Fitting a nanobody to the pocket of a peptidylprolyl isomerase

A pocket lined with aromatic and aliphatic side chains, but edged with charges and exposed backbone, poses a double problem: a binder must cover greasy surface while finding partners for the polar groups it takes away from water. The target here, a peptidylprolyl isomerase from a bony vertebrate (possibly one domain of it), presents such a site to a nanobody. Every structure and every statement about binding below comes from computation, with nothing measured.

Target sequence: KSPMIGDRVYVHYTGRLLNGKKFDSSLDRKEPFVFNVGKGQVIKAWDIGVCSMLKGEVCLMLCKPEYAYGSSGSPPKVPPNATLVFEKMVGL

Starting nanobody: QVKLEESGGGLVQAGGSLRLSCAASGRSFGIYDMGWFRQTPGKERELVAAIGWGGDTTHYADSVKGRFTISRDNAKSTVYLQMNSLKPEDTAVYYCAAQQLPSPYAYWGPGTQVTVSS

Predicted structure:
Amino acid sequence: KSPMIGDRVYVHYTGRLLNGKKFDSSLDRKEPFVFNVGKGQVIKAWDIGVCSMLKGEVCLMLCKPEYAYGSSGSPPKVPPNATLVFEKMVGL
Amino acid sequence: QVKLEESGGGLVQAGGSLRLSCAASGRSFGIYDMGWFRQTPGKERELVAAIGWGGDTTHYADSVKGRFTISRDNAKSTVYLQMNSLKPEDTAVYYCAAQQLPSPYAYWGPGTQVTVSS
């Protein structure tokens, strides 16, 4: 069953830049990331992409800058105009 | 969710120093990347410095490199901005902000005024 807009979802993820450098991971924090889908709480690519995932599904999501952090990036970890790659698993 | 409150602003002569502090309350301070932003009237907020939740990754705007240092003390739930060699151009309201990727910076303090007189 896919999440619907407004659902509270729990996601484990690892995020990397195109050069392979890891910039963040929920596994390093040892807890899942939690947000409400479709509410602008995350970058646009996540609001779109999580709605198409099934519970327990692992996917690889390539996010162009316009669906991520754009020309500003998000210091300190995301540079300007970065395409991001997320490996994600939507939980329980 | 985290609540942020800045302190340490004030009036200082050019060439002087100030240390800003940002106290965080709420759960899980240690999972947030933290940033200091500043804003002058009529302009957009600009990033000044940022530090990752692990403490090892930092970023500085070109205009403050070598003069400002960001640091954090997760045990005290506090992030700091040491501002040295201050210039009149550094005059602004300084805001502390928190982010947990893949979210944008979503939690902001009310700001503290820094005024650098010539």

Residues are numbered sequentially along each chain, without an antibody scheme. The starting nanobody is the first baseline. Its CDR3 sets Pro102 among target Tyr13, Phe33, Val42, Ile43, Trp46 and Phe86, with binder Leu101 and Ser103 on either side. CDR1 and CDR2 meet the target around Arg29 and the loop from Pro75 to Lys77.

The first mutant changes alanine 50 to methionine and leucine 101 to methionine, and predicted binding is far weaker. In the baseline, Ala50 of CDR2 rests on target Pro75 and Pro76, while binder Leu101 lies against target Phe23, Asp24, Tyr69 and Lys77. The mutant cannot be placed reliably, so neither change can be singled out.

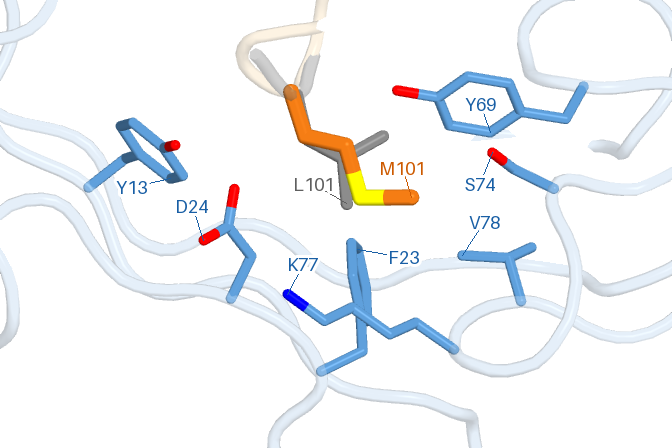
Leucine 101 to methionine, with the old side chain gray, the new one orange and target residues, including Phe23, Asp24 and Tyr69, blue. In every panel, a dashed line is a polar contact in that particular model; only those that persist from model to model count as bonds in the text.

With glycine 52 to serine and leucine 101 to tyrosine, the nanobody is expected to be a stronger binder. Ser52 in CDR2, like the glycine, only grazes the target. Tyr101 keeps the leucine's contacts, extends to target Ser74 and Val78, and hydrogen bonds to the backbone of Ser74 and Lys77, which suggests that its hydroxyl suits this loop. The salt bridge to target Lys77 passes from binder Asp33 to Asp56. Both changes enter the baseline.

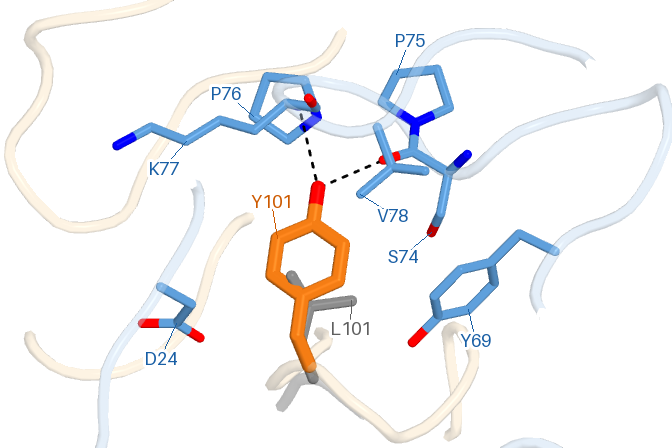
Leucine 101 to tyrosine, beside target Ser74, Lys77 and Val78.

Changing serine 103 to tyrosine makes predicted binding much weaker. The serine hydrogen bonds to the backbone of target Gln41, and its own backbone bonds to target Tyr69. No dependable arrangement emerges with tyrosine, perhaps because the ring lacks room.

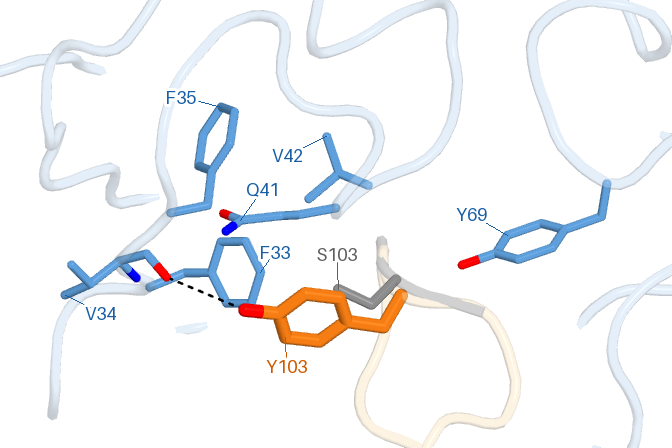
Serine 103 to tyrosine, near target Phe33, Gln41 and Val42.

Serine 103 to threonine gives a mutant expected to be a weaker binder. Threonine keeps the backbone bond to target Tyr69 and touches Phe33, but loses the bond to Gln41. Its extra methyl group may keep the hydroxyl from pointing where the serine's did.

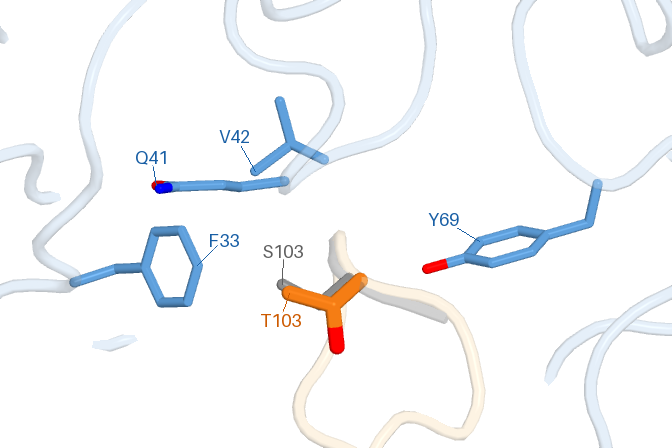
Serine 103 to threonine, with target Phe33, Gln41 and Tyr69.

For tyrosine 101 to isoleucine with proline 102 to tryptophan, predicted binding is far weaker. The proline nestles in the hydrophobic pocket while its backbone bonds to target Ile43 and Tyr69. Tryptophan may be too bulky there, and isoleucine lacks the tyrosine's hydroxyl, but the modelled complex is too uncertain to confirm either explanation.

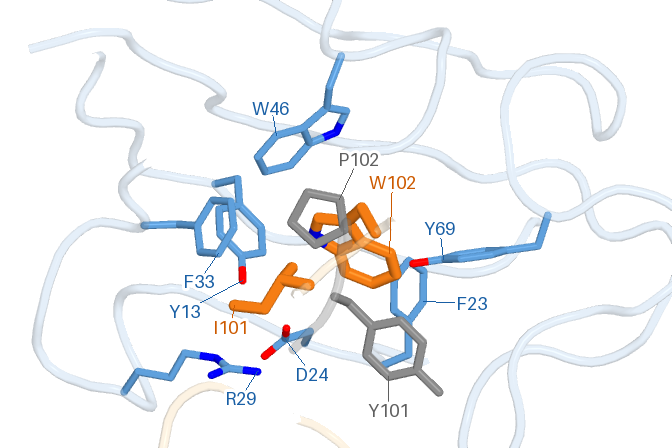
Tyrosine 101 to isoleucine and proline 102 to tryptophan, among target Tyr13, Phe23 and Trp46.

Pairing tyrosine 101 to phenylalanine with proline 102 to isoleucine is also expected to yield a much weaker binder. The new contacts cannot be trusted. Both side chains are greasy, but the pair gives up the hydroxyl that reached the target loop and the proline ring that probably shapes CDR3.

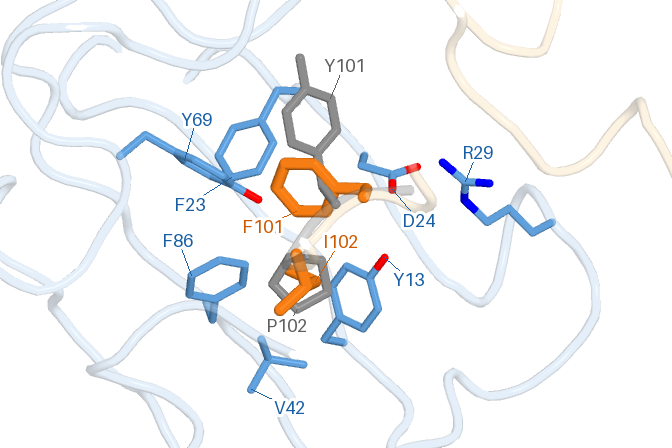
Tyrosine 101 to phenylalanine and proline 102 to isoleucine, among target Tyr13, Val42 and Phe86.

After threonine 57 to valine and tyrosine 101 to serine, predicted binding is far weaker. Val57 in CDR2 still lies on target Pro76 and Lys77. Ser101 gains a hydrogen bond to target Asp24 but loses Phe23, Tyr69 and the Ser74 to Val78 loop, and binder Asp56 loses its salt bridge. The new bond seems a poor exchange for the ring's packing.

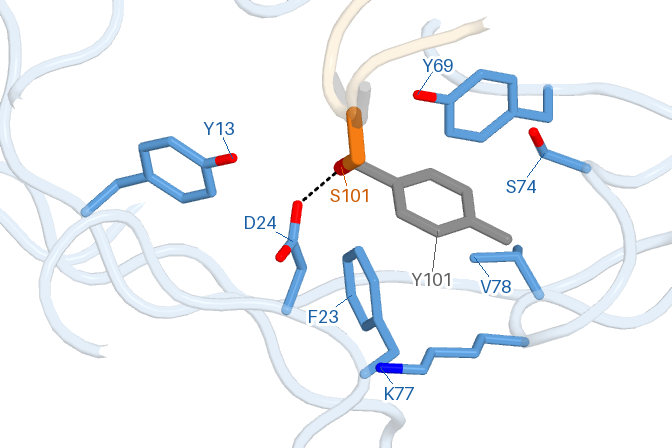
Tyrosine 101 to serine, with target Phe23, Asp24 and Tyr69.

A mutant carrying aspartate 33 to serine and tyrosine 105 to leucine is expected to be a far weaker binder. In the baseline, Asp33 of CDR1 touches target Pro76, and Tyr105 of CDR3 hydrogen bonds to the backbone of target Pro75. A leucine side chain cannot make that bond, though without a reliable structure the cause stays open.

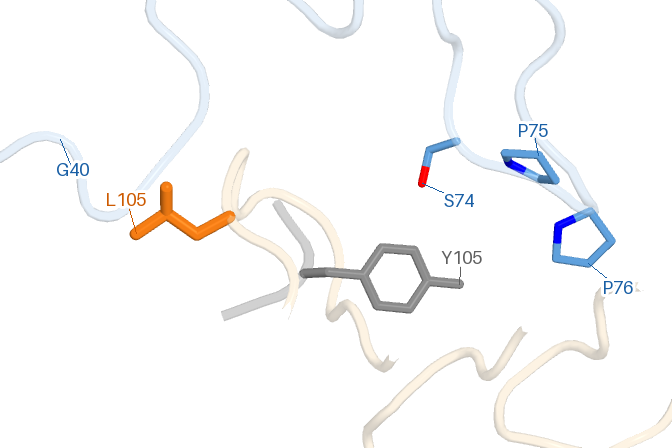
Tyrosine 105 to leucine, near target Ser74, Pro75 and Pro76.

Serine 52 to glutamine and threonine 57 to proline together leave predicted binding much weaker. Gln52 still only skims the target, Pro57 keeps target Lys77 but loses Pro76, and the salt bridge from binder Asp56 disappears. Proline's restricted backbone may distort CDR2.

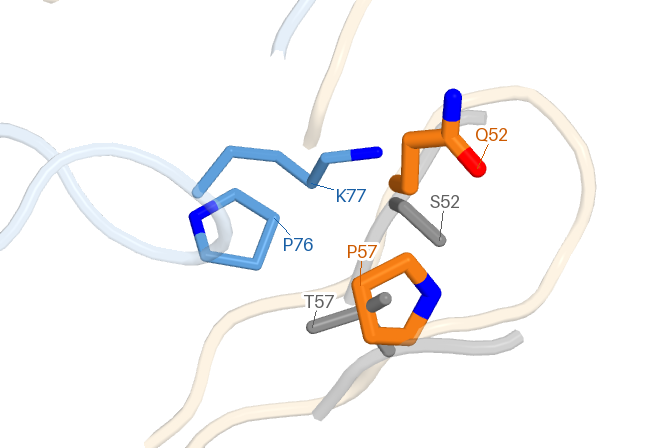
Serine 52 to glutamine and threonine 57 to proline, facing target Pro76 and Lys77.

Changing isoleucine 31 to threonine makes predicted binding stronger. Either residue at this CDR1 position lies against target Arg29, but binder Trp53 now gains a hydrogen bond to target Asp24. A smaller, polar side chain may suit this charged rim and let its neighbours settle. Thr31 joins the baseline.

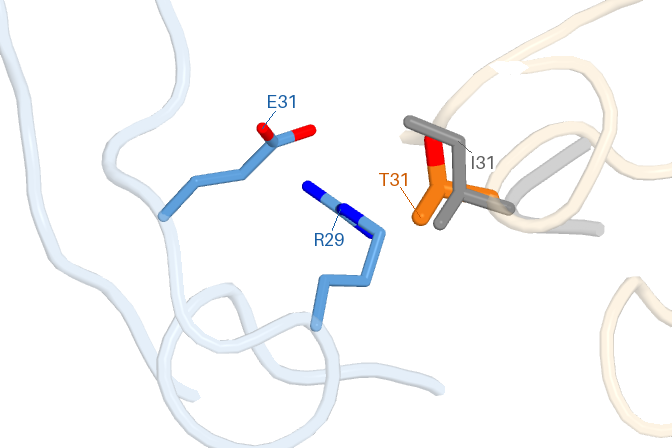
Isoleucine 31 to threonine, beside target Arg29 and Glu31.

Isoleucine 51 to tyrosine with serine 103 to valine is expected to give a much weaker binder. Position 51 in CDR2 hardly meets the target in either form. Val103 touches target Phe33 but has no hydroxyl to offer Gln41, and binder Trp53 loses its bond to target Asp24. The lost polar pairings plausibly outweigh the added packing.

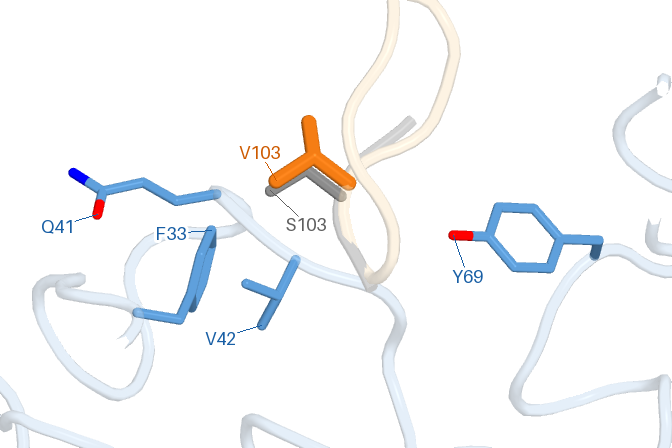
Serine 103 to valine, with target Phe33, Gln41 and Val42.

With tyrosine 101 to phenylalanine alone, predicted binding is far weaker. The ring keeps most of its packing, but its hydrogen bonds to the backbone of target Ser74 and Lys77 vanish. Binder Asp56 also loses its salt bridge, and binder Gln99 its bond to target Pro75. Since only the hydroxyl is removed, this mutant isolates its value: it appears to secure the target loop against the binder.

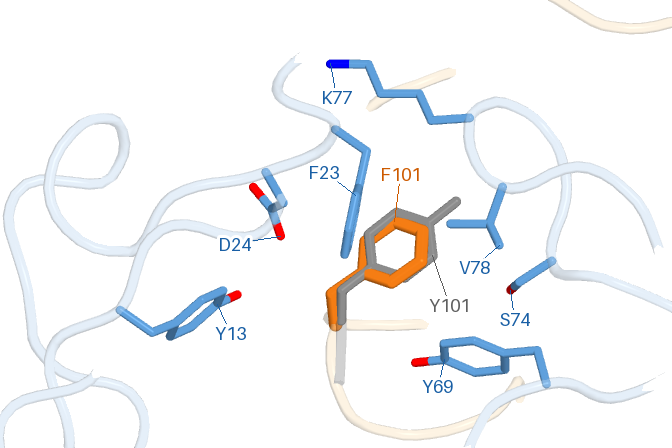
Tyrosine 101 to phenylalanine, beside target Tyr69, Ser74 and Lys77.

Combining threonine 57 to leucine with serine 103 to threonine makes predicted binding much weaker. Leu57 loses target Pro76, and Thr103 again misses target Gln41. The salt bridge to target Lys77 returns from binder Asp56 to Asp33, while binder Trp53 loses its hydrogen bond. Both changes may contribute.

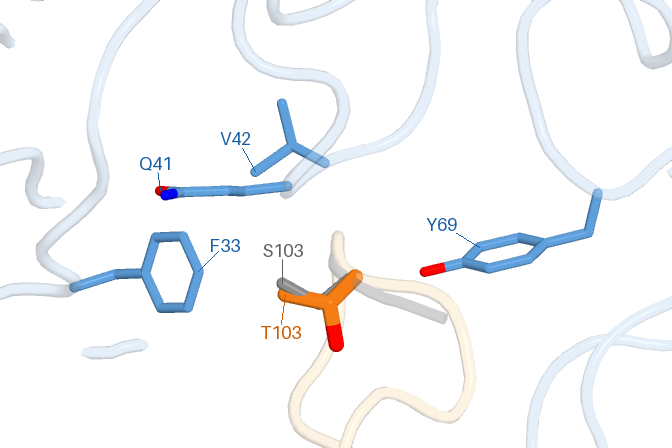
Serine 103 to threonine, near target Phe33, Gln41 and Tyr69.

The mutant with serine 52 to tryptophan and proline 104 to phenylalanine is expected to be a stronger binder. Both old residues merely brushed the target. Now Trp52 lies against target Lys77, and Phe104 in CDR3 covers target Gln41, Val42, Ile43 and Tyr69. The added burial apparently outweighs losses that include binder Asp56's salt bridge and binder Gln99's bond to target Ser74. The credit cannot be divided, and both changes enter the baseline.

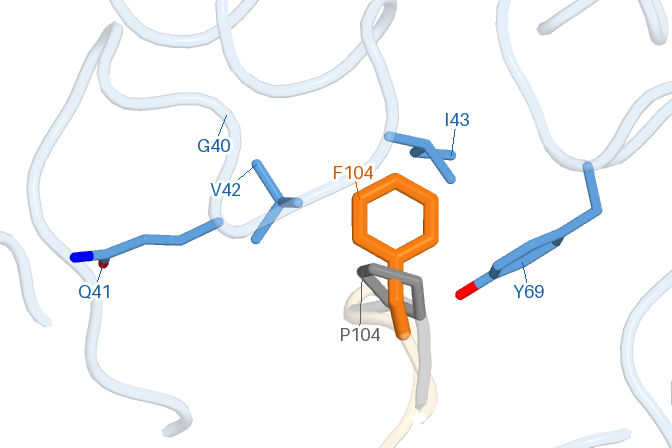
Proline 104 to phenylalanine, with target Gln41, Val42, Ile43 and Tyr69.

For proline 102 to tyrosine with phenylalanine 104 to valine, predicted binding is far weaker. No trustworthy complex results. Tyrosine may crowd the pocket that proline occupied beside target Trp46, while valine would probably cover less of the patch around target Val42.

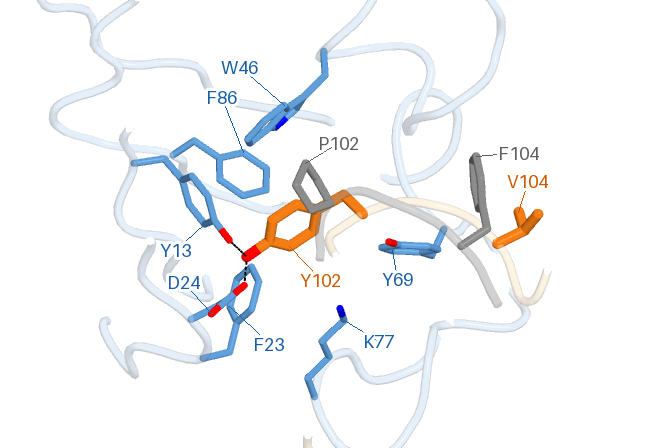
Proline 102 to tyrosine and phenylalanine 104 to valine, with target Tyr13, Trp46 and Tyr69.

Changing isoleucine 51 to histidine and serine 103 to glycine is expected to produce a much weaker binder. Ile51 scarcely reached target Pro76, whereas Ser103 touched target Phe33 and bonded to Gln41. Glycine removes that side chain and may loosen CDR3, though the mutant's placement is too doubtful to tell.

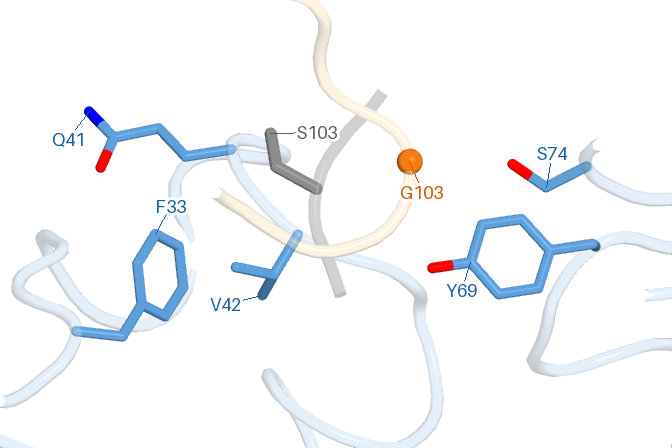
Serine 103 to glycine, near target Phe33, Gln41 and Tyr69.

The best design overall carries isoleucine 31 to threonine, glycine 52 to tryptophan, leucine 101 to tyrosine and proline 104 to phenylalanine. Its interface is modelled with confidence, and predicted binding is far stronger than at the start.

Final nanobody: QVKLEESGGGLVQAGGSLRLSCAASGRSFGTYDMGWFRQTPGKERELVAAIWWGGDTTHYADSVKGRFTISRDNAKSTVYLQMNSLKPEDTAVYYCAAQQYPSFYAYWGPGTQVTVSS

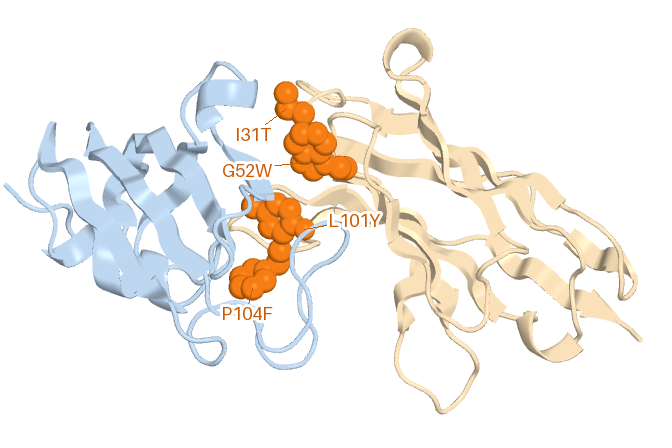
The whole final complex, with the target pale blue, the binder pale orange and side chains that differ from the start as orange spheres.

Against this target, the predictions favor an interface carried by binder positions 101 to 104. Tyrosine at 101 supplies both a ring for packing and a hydroxyl for the target's loop backbone, proline at 102 fits the hydrophobic pocket, and serine at 103 reaches the backbone of target Gln41. Around this core they favor aromatic residues at binder positions 52 and 104, supported only as a pair, and a small polar threonine at 31.

They disfavor removing the hydroxyl at 101 or replacing Ser103, even with threonine. Larger residues at 102, nonpolar replacements at 57 and loss of Tyr105 also accompany much weaker predicted binding, although each appears only alongside another change.